The target, a bacterial phosphate transport regulator, had the sequence MFEKLMPREERFFELFRSSAELSVKGAHAFRAMLDDLPNVEKHAREIKDIEHKCDEVTHMTVELLHKTFITPLDREDIYQLISKMDDILDFIDGAAMRVYRYGITEPTQEMKDLADVSIKACESVKKAIDKIHDLSFTSGIIHECVEANRLENESDQILGAAKAKLFREENDVKKLIKLKEIYEFLETVTDRCEDVANIIEGIVLEYA

The starting binder, a 66-residue minibinder, had the sequence RRERLNPIAFAAFLVAYFARKLRRHRARDARDGDRGSPKHRRRRRRRRRATRNLRLAARLLRRLRQ

Backbone model:
Amino acid sequence: MFEKLMPREERFFELFRSSAELSVKGAHAFRAMLDDLPNVEKHAREIKDIEHKCDEVTHMTVELLHKTFITPLDREDIYQLISKMDDILDFIDGAAMRVYRYGITEPTQEMKDLADVSIKACESVKKAIDKIHDLSFTSGIIHECVEANRLENESDQILGAAKAKLFREENDVKKLIKLKEIYEFLETVTDRCEDVANIIEGIVLEYA
Amino acid sequence: RRERLNPIAFAAFLVAYFARKLRRHRARDARDGDRGSPKHRRRRRRRRRATRNLRLAARLLRRLRQ
């Protein structure tokens, strides 16, 4: 392959890797915020900055798509992949903003558990994305996608139990609503990771 | 290290895996009940994607058995 085509092809995969790395960074930043809530505003700003960088990567990918005649993957798959990857950080940021805006001063164990599963889900997506440039890794890519789906199931189960506990035990209705929203945003992070994994599965199966 | 997978067994696993995902998405749709909502539209897209992946996995399995 000529070097001109190789740099363009490598650019798409580099952009995918950048988006995935930012999602992992954002998930870790959120988890760290929970251990340092006196500084929640600072942490929320940091997470917002990460989300802005991810938006920029998404924009660059779409621009590159418009400028590229021959793409390494189907054009609709490229667009869907980067767009769904961007959603992951949108929900991490949304959760962080709610912790800040709602004045949460103490993290619940359920919040920590959901954040921890979200880190693992983002990491599985990153591992799959790191391998997508070479389909000789198909089994390894599918393994990470299956793991992302398992982690979404785990997050859904945590959410269900957490909501049941809130309605059973929490008498302050405002606090119940605040926590329920935060838990739902966090579970949505793993839900979007599963969406990305499903797109990756389709790409891998199409070219297997 | 990782065991080498039997290609036919791997494709059969994928068929089962995507069939299970499709059943799960259908069950969640039954719980929601609100057609036209963003949540319903998202679940529809997920069903279509799972259906597509199931077809691709089945095609792979047939190809490997030739």

The site was a largely helical surface of the target, combining the hydrophobic I142, V146 and L205 with asparagines, many acidic residues and the basic K84 and R192. The binder's first helix ran from target I142 to D156, presenting aromatic and then basic side chains. Its arginine-rich second helix followed the stretch from target D191 to A208. All structures and effects on binding described here were computational predictions, not measurements. Each mutant was compared with the reference, the best design up to that point.

## Mutant 1: positions 17 and 28

Y17→F + R28→S ranked about level with the starting design, which remained the reference. Phenylalanine kept the ring against target V146 and also touched N149, but lacked the hydroxyl that had hydrogen-bonded to N149 and E201. Serine gave up the salt bridge to target D156. These polar links appeared dispensable at this stage.

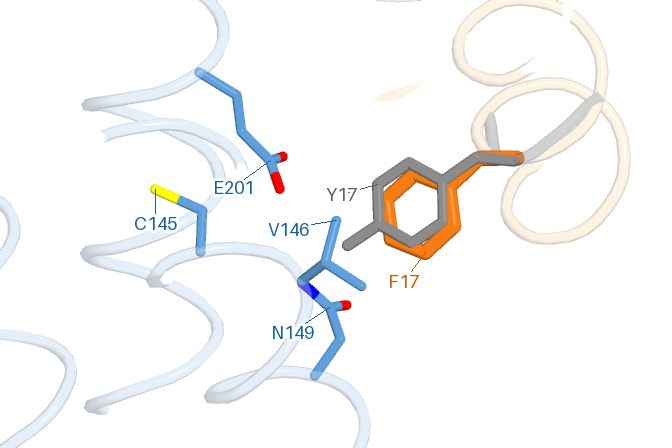
Y17→F beside target V146, N149 and E201, with the old side chain gray, the new one orange and target residues blue. These views use one predicted model apiece and draw its polar contacts as dashes; some don't hold up in repeat predictions, and the text doesn't count them.

## Mutant 2: position 59

R59→L left predicted binding essentially unchanged and was not kept. The salt bridge to target E206 disappeared, as did the hydrogen bond from binder N53 to the backbone of target N198. Binder R52 also paired with E206, which may have made R59 redundant.

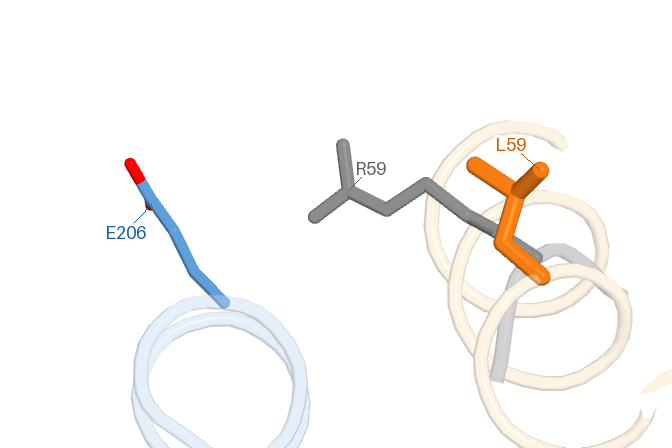
R59→L and target E206.

## Mutant 3: positions 56 and 63

L56→F + R63→G scored far below the reference and was discarded. L56 had rested against target L205, and R63 had hydrogen-bonded to the backbone of target A208. The mutant could not be placed reliably on the target, so its contacts were unknown. A bulky ring might have crowded the interface, or glycine might have loosened the end of the helix.

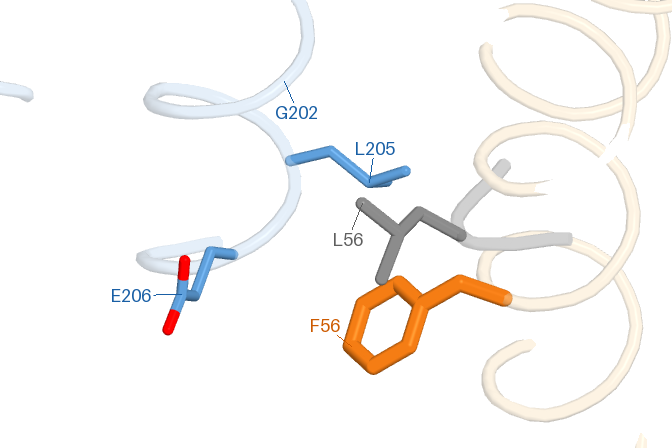
L56→F near target G202, L205 and E206.

## Mutant 4: positions 42 and 45

R42→H + R45→Q ranked higher and became the reference. Both arginines had faced positive charges on the target, R42 beside R192 and R45 beside K84. Histidine stayed against R192 and hydrogen-bonded to it, K84 and D195, while glutamine only grazed K84. Relief of charge repulsion was a plausible explanation, though the share of each substitution was unresolved.

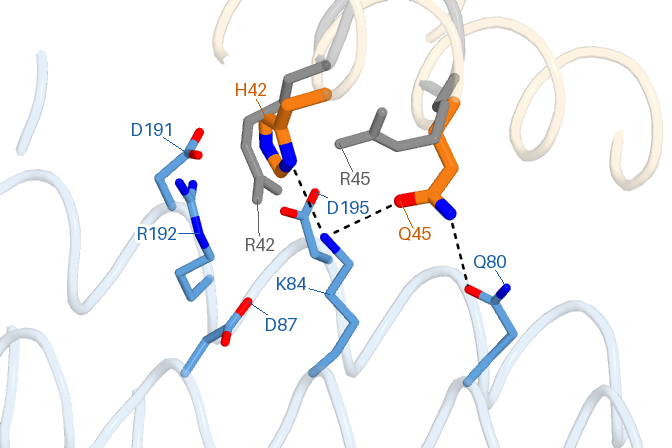
R42→H + R45→Q among target K84, D191, R192 and D195.

## Mutant 5: positions 10 and 56

F10→Q + L56→G was a poorer predicted binder and was dropped. F10 had covered target I142, whereas glutamine merely brushed S139. Glycine had no side chain to replace the leucine on target L205. Two hydrophobic patches were thus uncovered at once, and either could have accounted for the decline.

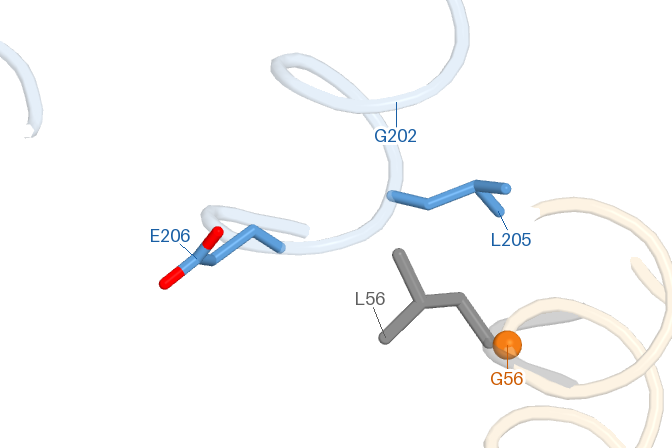
L56→G opposite target G202, L205 and E206.

## Mutant 6: position 46

R46→K was predicted to stabilize the complex and was carried forward. In the reference, the arginine had paired with target D191 but lay close to the like charge of R192. Lysine shed that encounter, formed salt bridges with D191, E194 and D195, and hydrogen-bonded to the D191 backbone. With net charge unchanged, the gain probably came from a compact ammonium group fitting this acidic cluster better than a broad guanidinium.

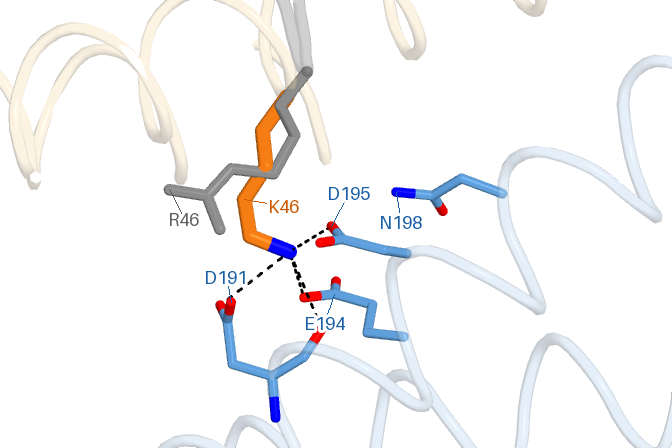
R46→K with target D191, E194, D195 and N198.

## Mutant 7: positions 28 and 49

With R28→K + R49→V, the ranking hardly moved, and the reference stood. R28 had engaged target E152, N153 and D156, of which lysine retained only D156. Valine removed a positive charge from beside target K84 and lay against N198 instead of I199. A loss and a gain may have cancelled, or both changes may have mattered little.

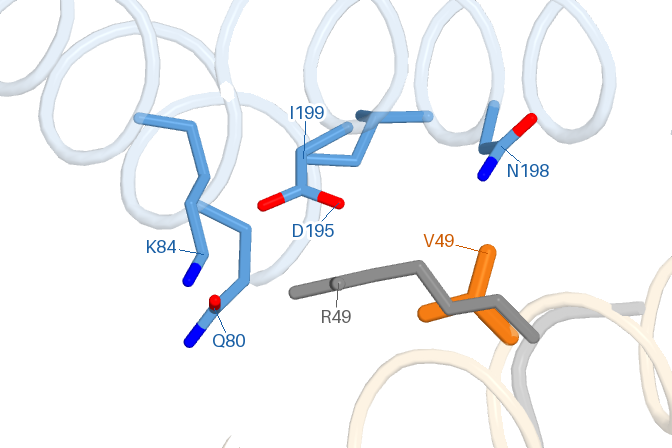
R49→V near target K84, N198 and I199.

## Mutant 8: positions 17 and 31

Y17→K + R31→F ranked much lower and was rejected. The tyrosine had spread across target V146, N149 and E201. Lysine still touched V146 and formed a salt bridge with E201, but binder K21 lost its bonds to N198 and E201 and paired with E194. R31 had made only glancing contact with target D156, and phenylalanine found no partner. Loss of the ring at 17 therefore seemed the likelier cause, although it was not tested alone.

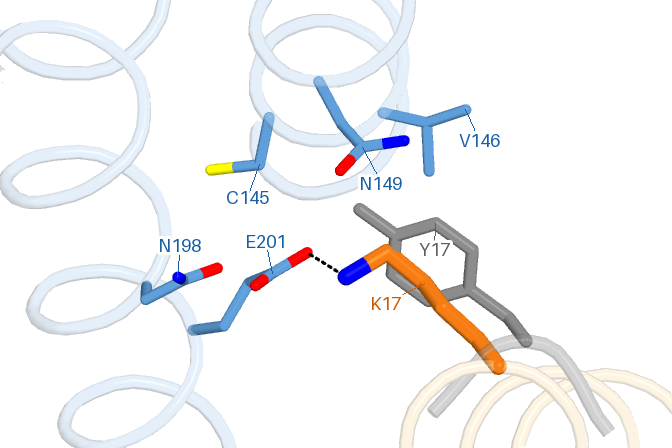
Y17→K beside target V146, N149, N198 and E201.

## Mutant 9: positions 24 and 49

R24→K + R49→V scored above the reference and replaced it. In the reference model, R24 had simply leaned on target N153. Lysine kept that contact, hydrogen-bonded to N149 and N153, and formed salt bridges with E152 and E194. Valine again met target N198 and removed the charge near K84. Better polar pairing and less repulsion could both have contributed.

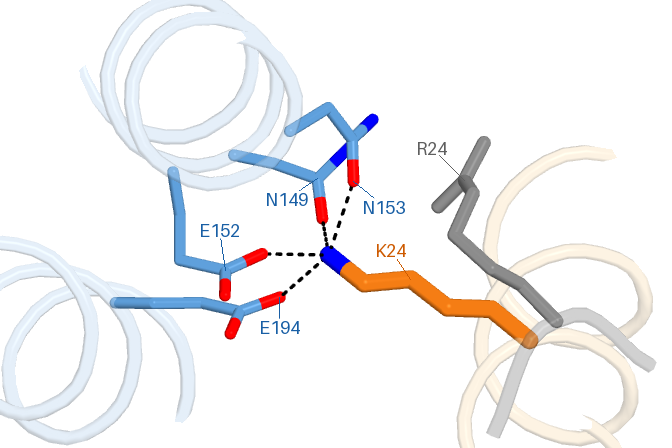
R24→K amid target N149, E152, N153 and E194.

## Mutant 10: positions 28 and 65

R28→K + R65→L was predicted to destabilize the complex and was set aside. Lysine preserved the salt bridges to target E152 and D156, but lost the hydrogen bond to N153 and the close fit against D156. Nearby, binder K24 released target N149 and binder R31 released D156. Neither residue at position 65 engaged the target, which cast suspicion on position 28.

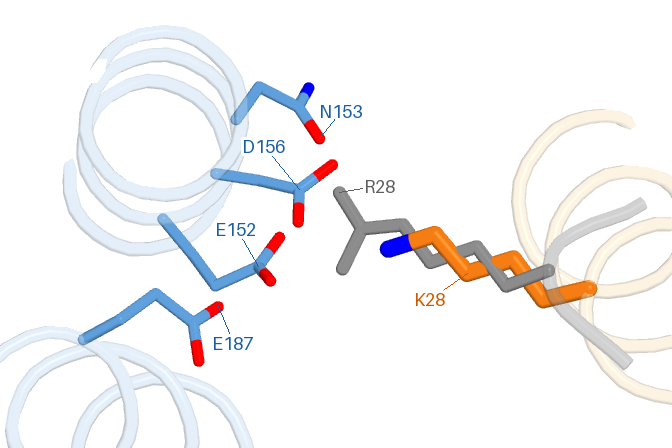
R28→K with target E152, N153 and D156.

## Mutant 11: positions 25 and 58

H25→N + A58→Q was a better predicted binder and became the reference. H25 had only skimmed target E194, and A58, N25 and Q58 all lacked a lasting partner on the target. The contacts did not explain the improvement.

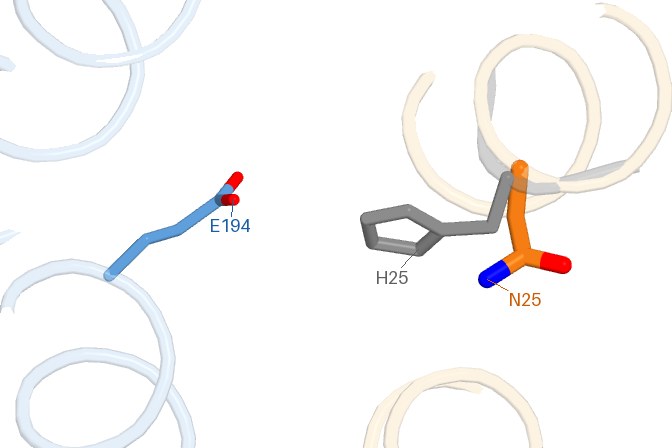
H25→N and target E194.

## Mutant 12: positions 18 and 21

F18→L + K21→R fell far below the reference and was not adopted. Phenylalanine had lain across target E201 and L205, which leucine scarcely reached. Arginine preserved the lysine's contacts with target N149, N198 and E201 and added a hydrogen bond to N149, yet binder Y17 lost its hold on E201. Either the smaller residue at 18 or the larger one at 21 could have disturbed the fit around that glutamate.

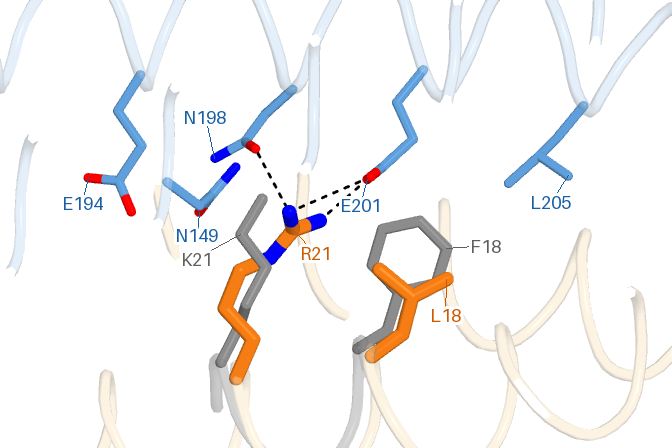
F18→L + K21→R around target N149, N198, E201 and L205.

## Mutant 13: positions 17 and 42

Y17→V + H42→Y was a much poorer predicted binder, so the reference was retained. Valine was too short to do more than graze target V146 and E201, and binder F13 also came away from V146. Tyrosine at 42 kept the histidine's hydrogen bonds to target D191, R192 and D195 and lay against more of that surface. Read with mutants 1 and 8, this suggested that position 17 needed an aromatic ring.

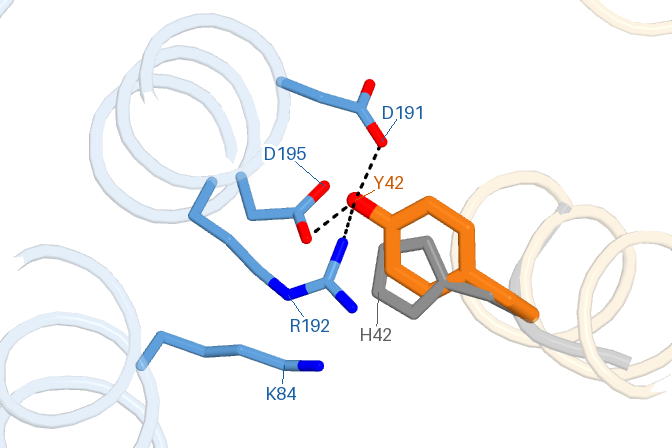
H42→Y beside target K84, D191, R192 and D195.

## Mutant 14: positions 40 and 45

H40→Y + Q45→A scored on a par with the reference and was not kept. Neither residue at position 40 held on to the target, and alanine gave up only a faint contact with target K84. The glutamine introduced earlier thus seemed to offer little beyond the absence of a positive charge.

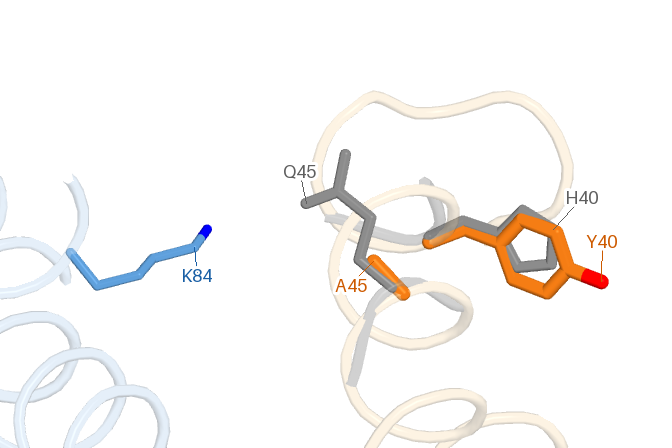
H40→Y + Q45→A, with target K84.

## Mutant 15: positions 6 and 28

N6→L + R28→K ranked lower and was dropped. Position 6, in a binder loop, stayed clear of the target with either side chain. Lysine at 28 only just reached target E152 and D156, where arginine had formed salt bridges, and it lost N153. Binder K24 also let go of target N149 and E194.

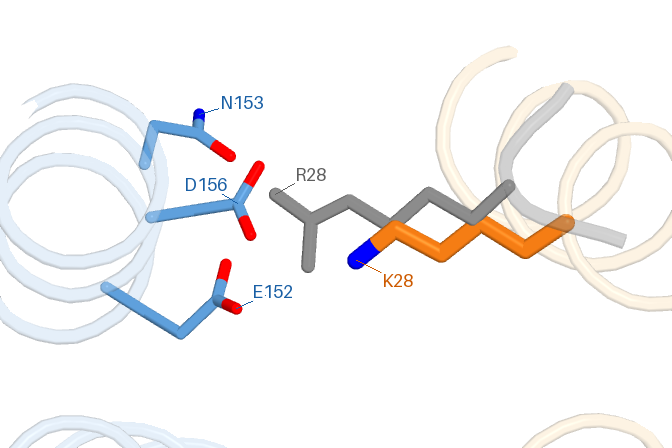
R28→K near target E152, N153 and D156.

## Mutant 16: positions 18 and 53

F18→R + N53→D ranked far lower and was rejected. F18 had covered target E201 and L205, and N53 had hydrogen-bonded to the backbone of target N198. No trustworthy binding arrangement emerged for the mutant. On chemical grounds, arginine would have brought charge to a hydrophobic contact, while aspartate would have removed a hydrogen-bond donor and added negative charge near an acidic surface.

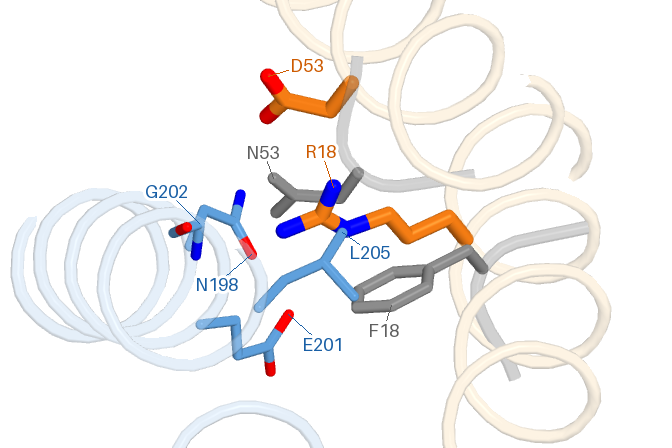
F18→R + N53→D near target N198, E201, G202 and L205.

## Mutant 17: position 28

R28→K alone scored below the reference and was not retained. The contacts changed as in mutant 15, with lysine largely withdrawn from target E152, N153 and D156, so this substitution was sufficient for a decline. Arginine's longer reach and broad, hydrogen-bonding tip probably let it span these residues. The neutral mutants 1 and 7 had lost R28 in earlier backgrounds, where a second substitution could also have masked the cost.

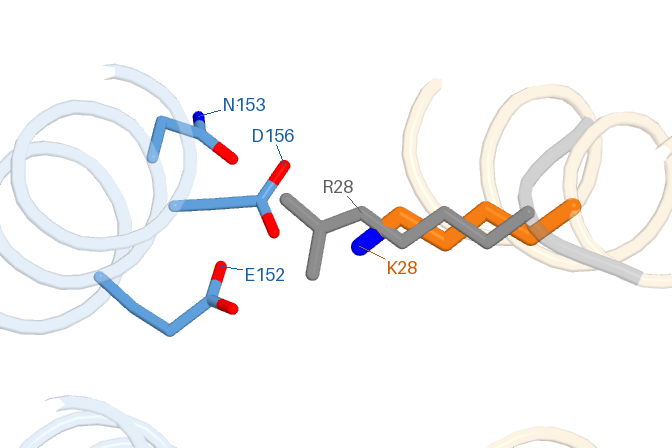
R28→K opposite target E152, N153 and D156.

## Mutant 18: positions 18 and 31

F18→A + R31→L was predicted to destabilize the complex, and the reference stayed. Alanine lost the ring's contacts with target E201 and L205, and leucine lost the salt bridge to target D156. Binder Y17 also gave up its hydrogen bond to E201, as it had in mutant 12, suggesting that F18 helped hold its neighbour in place.

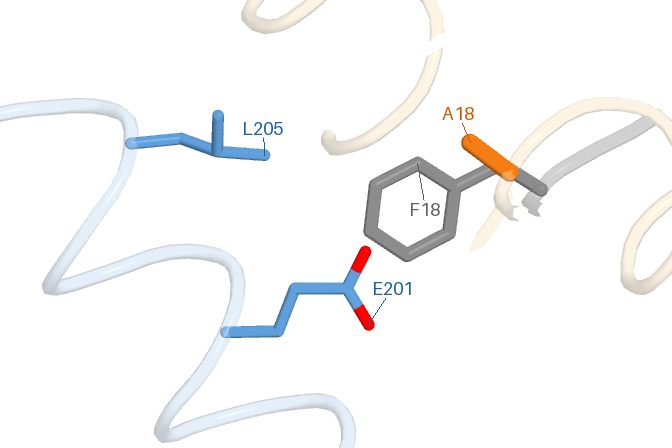
F18→A with target E201 and L205.

## The final design

The best design was mutant 11, which ranked far above the start and had a confidently predicted interface. It carried R24→K + H25→N + R42→H + R45→Q + R46→K + R49→V + A58→Q.

Its sequence was RRERLNPIAFAAFLVAYFARKLRKNRARDARDGDRGSPKHRHRRQKRRVATRNLRLAQRLLRRLRQ

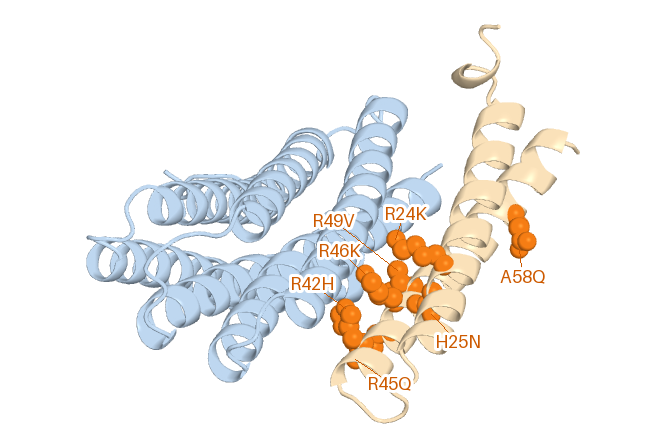
The final complex, with the target pale blue, the binder pale orange and the side chains that differ from the start as orange spheres.

## What the target wanted

The predictions favored keeping the binder's hydrophobic contacts: F10 on target T138 and I142, F13 on V146, Y17 across V146, N149 and E201, F18 on E201 and L205, and L56 on L205. The case for aromatic rings was strongest at 17 and 18, although all the evidence came from paired substitutions. Binder K21 bridged target N198 and E201, while N53 and R63 bonded to the target backbone. These three were changed only in pairs that ranked far lower.

At the acidic patches, the predictions favored positive side chains chosen for shape. Lysine suited position 46, among target D191, E194 and D195, and probably position 24, between E152 and E194. Arginine suited position 28, across E152, N153 and D156. Near target K84 and R192, they favored largely uncharged residues, such as histidine at 42, glutamine or alanine at 45 and valine at 49.

The changes to avoid, on these predictions, were removing the rings at 17 and 18, uncovering the target's hydrophobic patches, placing arginines against its basic residues, and treating lysine and arginine as interchangeable.